# Swapping side chains on a minibinder for a nuclear pore complex subunit

A tyrosine on a helix, with acidic and hydrophobic neighbours, marks the site studied here. The target is a Cytophagales protein annotated as a nuclear pore complex subunit, possibly just one domain of it.

Target: MYTAKGTESSPEIHLDFQKGLFRISGKSIPENPWEVYQPILDHLAEYQKAPISDTILEIELEFFNTSSSKMLLDIINELEKIHAANKSNVLIKWMYNDEDMMEVGEDFKYLLSVPFELINVS

Starting minibinder, 82 residues: MTEEEKKLVKYLKEKDERIRKALVRAYARRRDSGDDEEELRRRVVRFLRRFLSDDDELYEIIEEMADDDDEDFDEFAEALEQ

Structure prediction before any mutation:
């Protein structure tokens, strides 16, 4: 399992590889996005070798900046590769509590090929 | 297409295959489903803003695309596929 505590500028992160349950939540405007997100990509590089049958990524961000969005897209792409290779049933859960984040999730769901579910948590 | 739009196409083809594929797929889906072209245009512009707005030159190109009512996204989509 990998965890990182959230701050006012960086998200809380939980990666449970035995359950295939990953969660990124909070706020993401880090000065160094690689320090925040690269550990996730490194762990996914190992996970993809022998993923469990069902993989869920929960994203519940209040807001995030452009550099965070690029890192998030990298993470989603790695999961899409696992899904496309039939190594795991992947689902992205986009959890939102306002219209701005709902709209972002709708655009991502429309434009990305990985299974994508929008969840209102307000 | 404008010179700025050609620059965006070149950038996407050379530097961001993920975004290029997403846009190509979205335009193909519009043709299959008959989705509203204006709604697709808005989603594409918002998507590009989300990922490319930290580059001042790309940001200006994206905003010009957003403001141009005569923009032909079919020509843009064809350029991305080639």
């Amino acid at each position: 399992m990998y965890t990182a505590k959230g701050t006012e500028s960086s998200p809380e992160i939980h990666l449970d590889f035995q359950k295939g349950l990953f969660r990124i939540s909070g706020k993401s405007i880090p000065e160094n996005p690689w320090e925040v997100y690269q550990p996730i990509l490194d762990h996914l590089a190992e996970y993809q070798k022998a993923p469990i049958s069902d993989t869920i990524l929960e994203i519940e961000l209040e807001f995030f900046n452009t550099s965070s969005s690029k890192m998030l897209l990298d993470i989603i792409n790695e999961l899409e590769k696992i899904h496309a290779a039939n190594k795991s049933n992947v689902l992205i859960k986009w959890m939102y509590n306002d219209e701005d984040m709902m709209e972002v999730g709708e655009d991502f769901k429309y434009l990305l090929s990985v299974p994508f579910e929008l969840i209102n948590v307000s | 297409m404008t010179e700025e739009e050609k620059k965006l196409v070149k950038y996407l083809k050379e530097k961001d295959e993920r975004i290029r594929k997403a846009l190509v797929r979205a335009y193909a889906r519009r043709r299959d489903s008959g989705d509203d072209e204006e709604e697709l245009r808005r989603r594409v512009v918002r998507f590009l803003r989300r990922f490319l707005s930290d580059d001042d030159e790309l940001y200006e190109i994206i905003e010009e695309m957003a403001d141009d009512d005569d923009e032909d996204f079919d020509e843009f989509a064809e350029a991305l596929e080639q």

All structures and binding outcomes here are computed, not measured.

## Trial 1: L to K at position 52

Problem: Does this variant retain less affinity than the starting design?

Solution: Yes, it is predicted to retain less. Either side chain only grazes target T66, so direct contacts do not explain the drop. Elsewhere, binder R29 gains contact with target L111, while packing against target E103, Y110 and S113 thins. L52 stays.

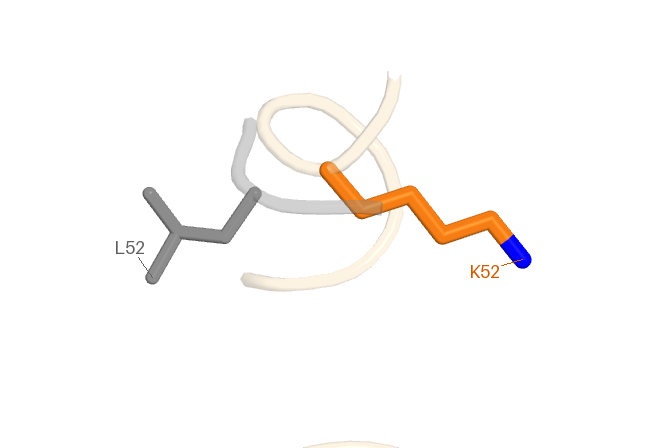
L to K at position 52, with the old binder overlaid on the new pose, the old side chain gray and the new orange; target residues, blue in close-ups, are too distant to appear. Throughout, dashed lines are the polar contacts of just the one model drawn; the text follows the consensus of the predictions, so the two can differ.

## Trial 2: D to Y at position 35

Problem: Put plainly, does this swap help or harm binding?

Solution: Neither, really, in the prediction. This binder loop position gives up its hydrogen bond to target Y110, but binder R30 picks up contacts with that tyrosine, which may compensate. D35 stays.

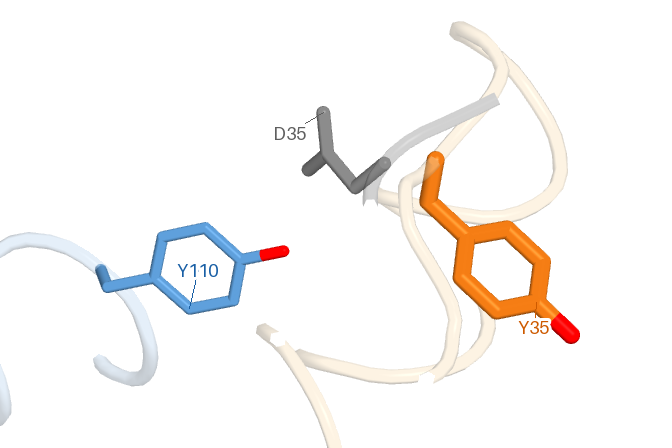
D to Y at position 35, with target Y110.

## Trial 3: R to Q at position 43

Problem: Is it true that this swap leaves binding unaffected?

Solution: No, predicted binding drops. On binder helix 3, R43 lies against target D107 and Y110 and forms a salt bridge with the aspartate. Neutral glutamine keeps only the tyrosine contact, suggesting that engaging D107 matters. The swap is discarded.

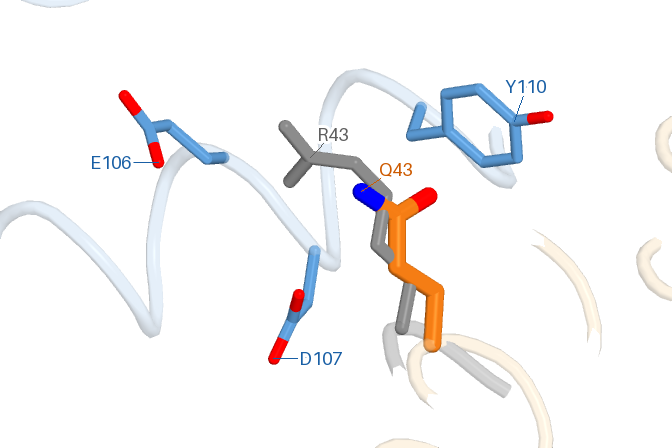
R to Q at position 43, with target E106, D107 and Y110.

## Trial 4: R to W at position 29

Problem: Does this swap cost anything in binding?

Solution: Yes, modelled binding is weaker. Both side chains reach from binder helix 2 to target Y110, but only arginine hydrogen-bonds to its backbone. An aromatic ring apparently cannot make up for that bond, and R29 stays.

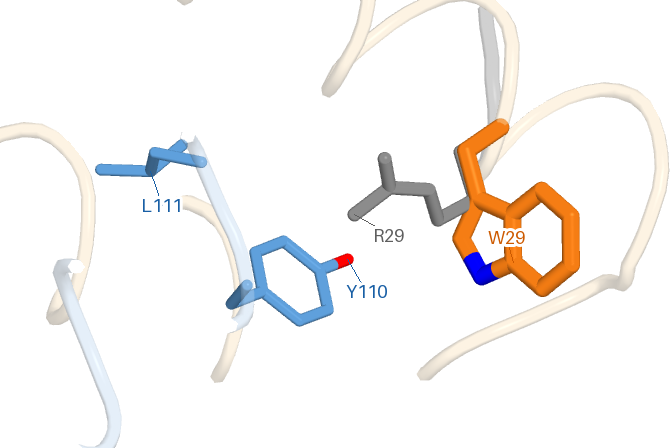
R to W at position 29, with target Y110 and L111.

## Trial 5: F to Y at position 47

Problem: Does this swap make the binder stick better?

Solution: No, predicted binding worsens. F47, on binder helix 3, nestles against target F108, L111 and L112. Tyrosine loses L112, and some packing by other binder residues goes too. Its hydroxyl probably suits this hydrophobic patch poorly. F47 stays.

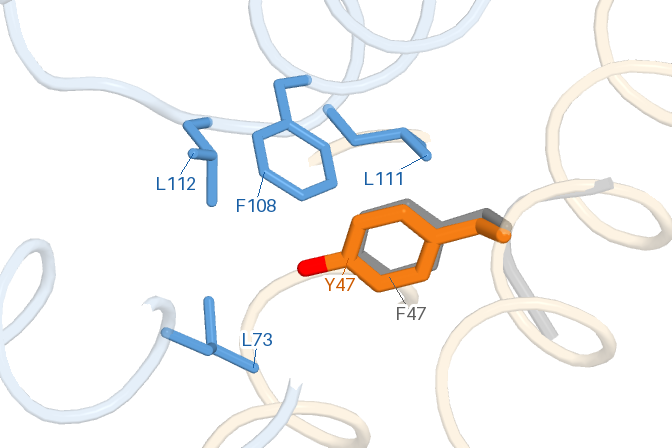
F to Y at position 47, with target L73, F108, L111 and L112.

## Trial 6: F to W at position 51

Problem: Does this variant retain less affinity than the best design so far?

Solution: Yes, its computed affinity is lower. This helix 3 position still meets target S69, K70 and L73 but loses F108. Binder R50 also loses target F108, and binder F47 loses target L112, so the larger ring may disturb its neighbours. The swap is dropped.

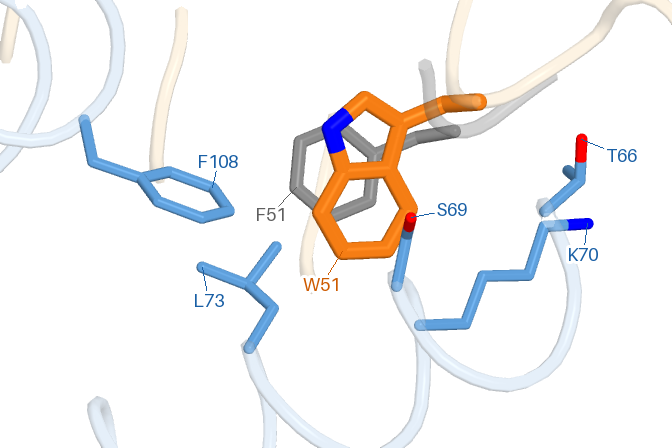
F to W at position 51, with target S69, K70, L73 and F108.

## Trial 7: R to A at position 18

Problem: Does this swap help binding or harm it?

Solution: Neither, as predicted binding barely moves. R18, on binder helix 2, touches target L73 and N77 and forms a salt bridge with D74. Alanine keeps only L73, which suggests the salt bridge brings little net benefit. The swap is not kept.

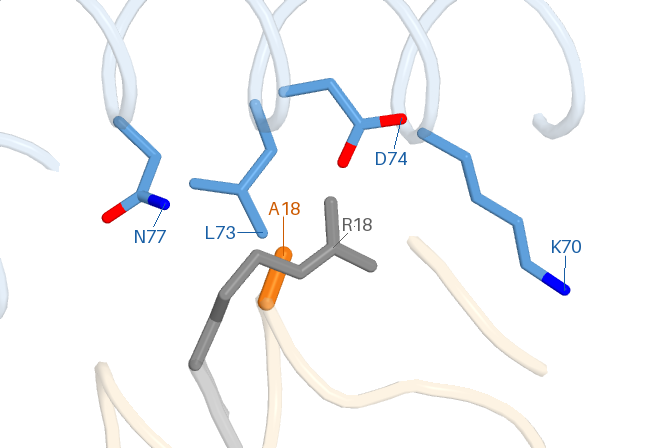
R to A at position 18, with target K70, L73, D74 and N77.

## Trial 8: R to F at position 25

Problem: Would this swap leave binding unaffected?

Solution: No, predicted binding rises sharply. From binder helix 2, arginine hydrogen-bonds to the backbone of target L111 and touches S113. Phenylalanine instead spreads across L111, L112 and S113. Covering those leucines with a nonpolar ring probably outweighs the lost bond. This becomes the best design so far.

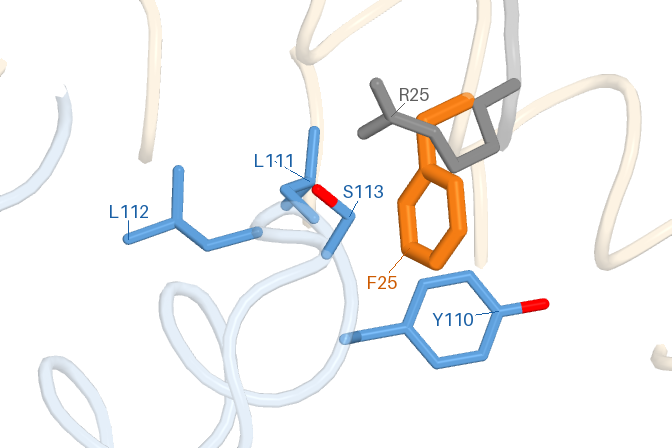
R to F at position 25, with target Y110, L111, L112 and S113.

## Trial 9: L to F at position 40, R to H at position 43, F to Q at position 51

Problem: Do these helix 3 swaps together cost any binding?

Solution: No, the design gains predicted binding. Binder F40 rests on target Y110, as leucine does. Binder H43 keeps Y110, adds target E106 and trades the D107 salt bridge for a hydrogen bond. Binder Q51 gives up target K70, L73 and F108 but hydrogen-bonds to S69. Nearby, binder R46 gains a salt bridge to target E106, while binder D35 lets go of Y110. No single swap can take the credit, and all three carry forward.

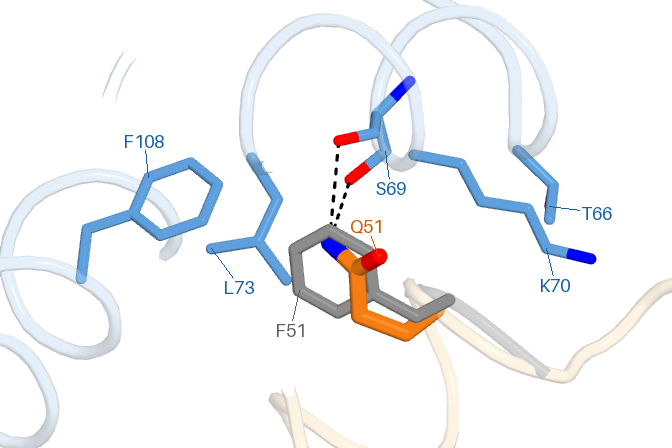
F to Q at position 51, with target T66, S69, K70, L73 and F108.

## Trial 10: K to R at position 21

Problem: Does this swap give the binder a better grip?

Solution: No, modelled binding stays roughly where it is. On binder helix 2, lysine only brushes target E80, while arginine hydrogen-bonds to target N77. That bond seems to add little, perhaps because water competes for it. K21 stays.

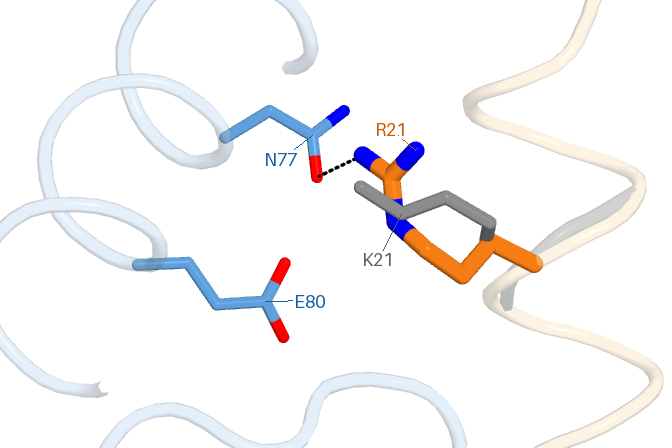
K to R at position 21, with target N77 and E80.

## Trial 11: R to L at position 18

Problem: Does this variant hold less affinity than the best design so far?

Solution: No, it is predicted to hold more. Arginine's salt bridge to target D74 and hydrogen bond to the K70 backbone give way to leucine lying against L73, D74 and N77. Binder R50 also gains a backbone hydrogen bond to target T66. Since alanine makes little difference in the starting design, the gain plausibly comes from nonpolar bulk. L18 carries forward.

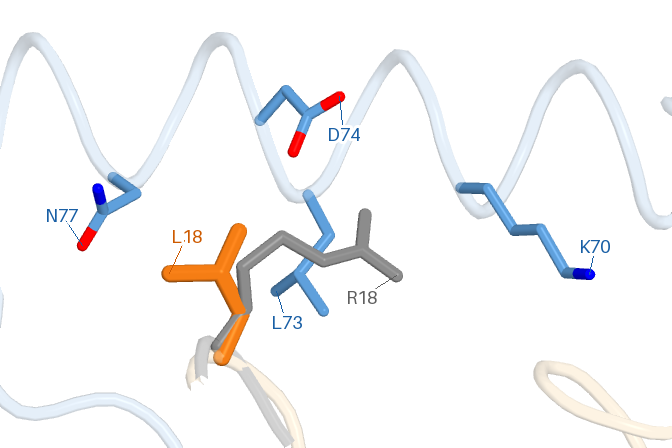
R to L at position 18, with target K70, L73, D74 and N77.

## Trial 12: K to R at position 21, alongside L18

Problem: Is it true that this swap leaves binding unaffected in its new setting?

Solution: Yes, predicted binding is essentially unaffected. Binder K21 now has a hydrogen bond to target N77 and a salt bridge to E80, while arginine makes no lasting contact. These polar links therefore appear dispensable. K21 stays.

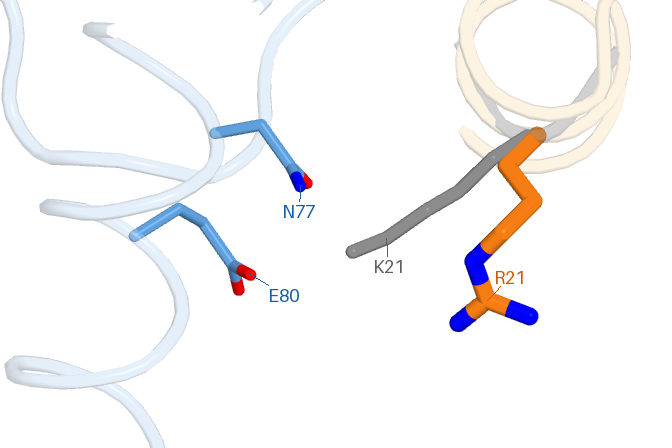
K to R at position 21, with target N77 and E80.

## Trial 13: S to R at position 33

Problem: Is there a binding cost to this swap?

Solution: No, computed binding holds. Neither side chain at this helix 2 position keeps in touch with the target. Binder D35 regains contact with target Y110, to no evident benefit. S33 stays.

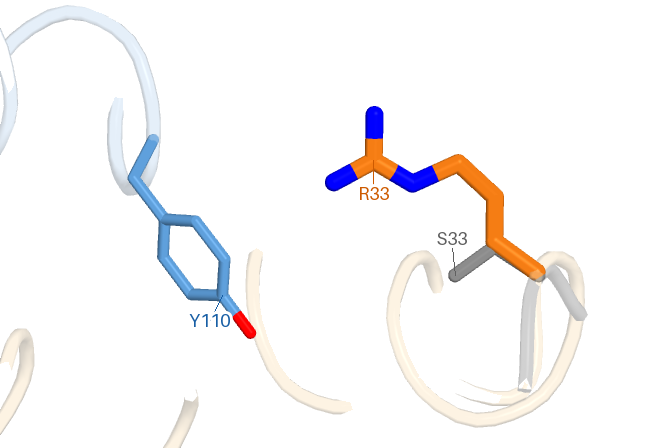
S to R at position 33, with target Y110.

## Trial 14: E to V at position 39

Problem: Does this swap sacrifice any binding?

Solution: No, binding is expected to hold. Both side chains lean from binder helix 3 onto target Y110, so the charge seems unimportant here. Binder D35 again recovers its hydrogen bond to that tyrosine. E39 stays.

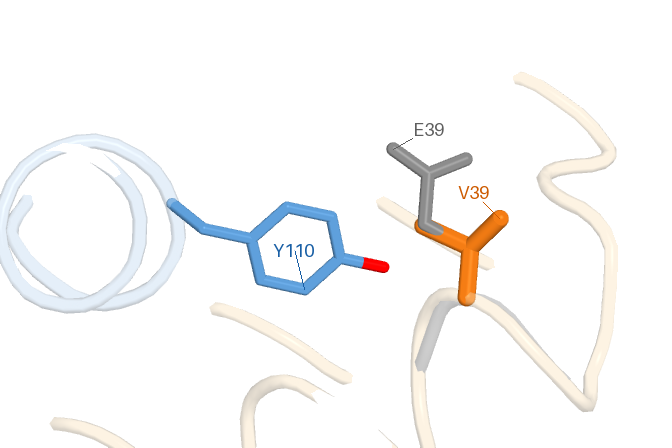
E to V at position 39, with target Y110.

## Trial 15: L to R at position 52

Problem: Does the binder stick better with this swap?

Solution: No, predicted binding is far worse. Both residues scarcely reach target T66, yet binder L18, E39 and R50 lose their packing against target D74, Y110 and F64, respectively. Lysine also fares poorly here, so leucine may support the placement of binder helix 3 in a way that long, charged side chains cannot. L52 stays.

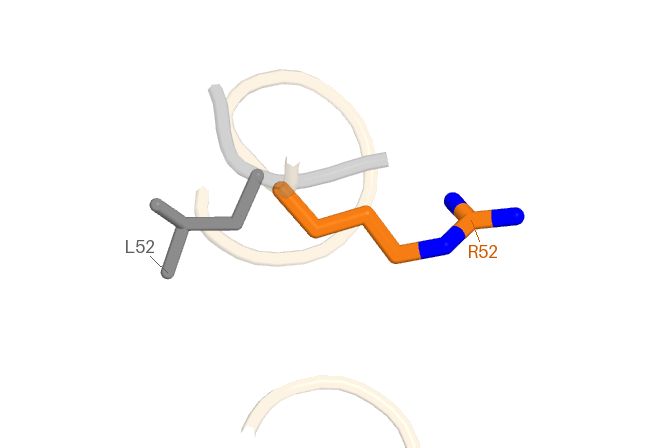
L to R at position 52, with no target residue near enough to be drawn.

## Trial 16: I to Q at position 19, F to L at position 25, Q to R at position 51

Problem: Does this variant retain less affinity than the best design so far?

Solution: Yes, it is predicted to retain far less. Beforehand, binder I19 skims target L73, binder F25 covers target L111 through S113, and binder Q51 hydrogen-bonds to target S69. The variant cannot be placed reliably on the target, so contacts cannot explain the loss or single out a swap. All three are discarded.

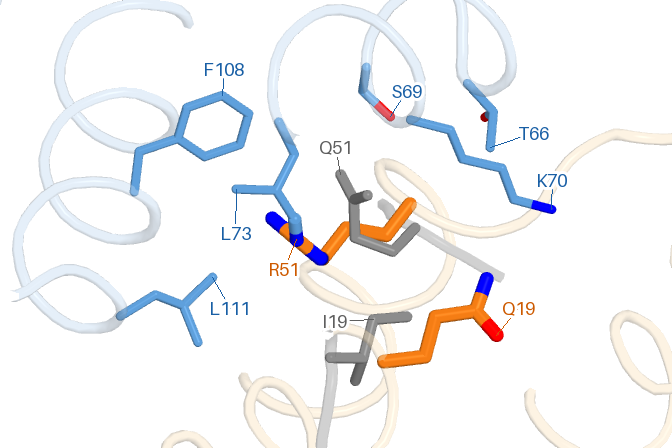
Q to R at position 51 and I to Q at position 19, with target T66, S69, K70, L73, F108 and L111.

## What this target wants from a binder

The best design overall comes from trial 11 and carries L18, F25, F40, H43 and Q51. Its predicted binding is far better than that of the starting design, and its interface is modelled with confidence.

Final design: MTEEEKKLVKYLKEKDELIRKALVFAYARRRDSGDDEEEFRRHVVRFLRRQLSDDDELYEIIEEMADDDDEDFDEFAEALEQ

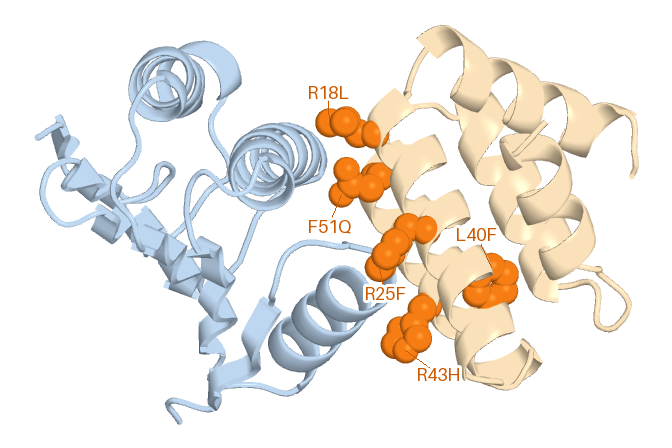
The final complex, with the target pale blue, the binder pale orange and side chains that differ from the start as orange spheres.

The predictions favor nonpolar side chains over the target's hydrophobic surface: binder F25 across target L111 and L112, binder F47 against target F108 and L111, and binder L18 beside target L73.

Around these, they favor binder R29 bonding to the backbone of target Y110, and a side chain at position 43 that can bond to target D107. Binder F40, H43 and Q51 are supported only as a set. Binder R46 and R50 pair with the target's acidic residues, though neither is tested.

The swaps tried at binder positions 21, 33, 35 and 39 change little. The predictions argue against tyrosine at 47, tryptophan at 29 or 51, glutamine at 43, and a positive charge in place of L52, even though that binder leucine hardly meets the target.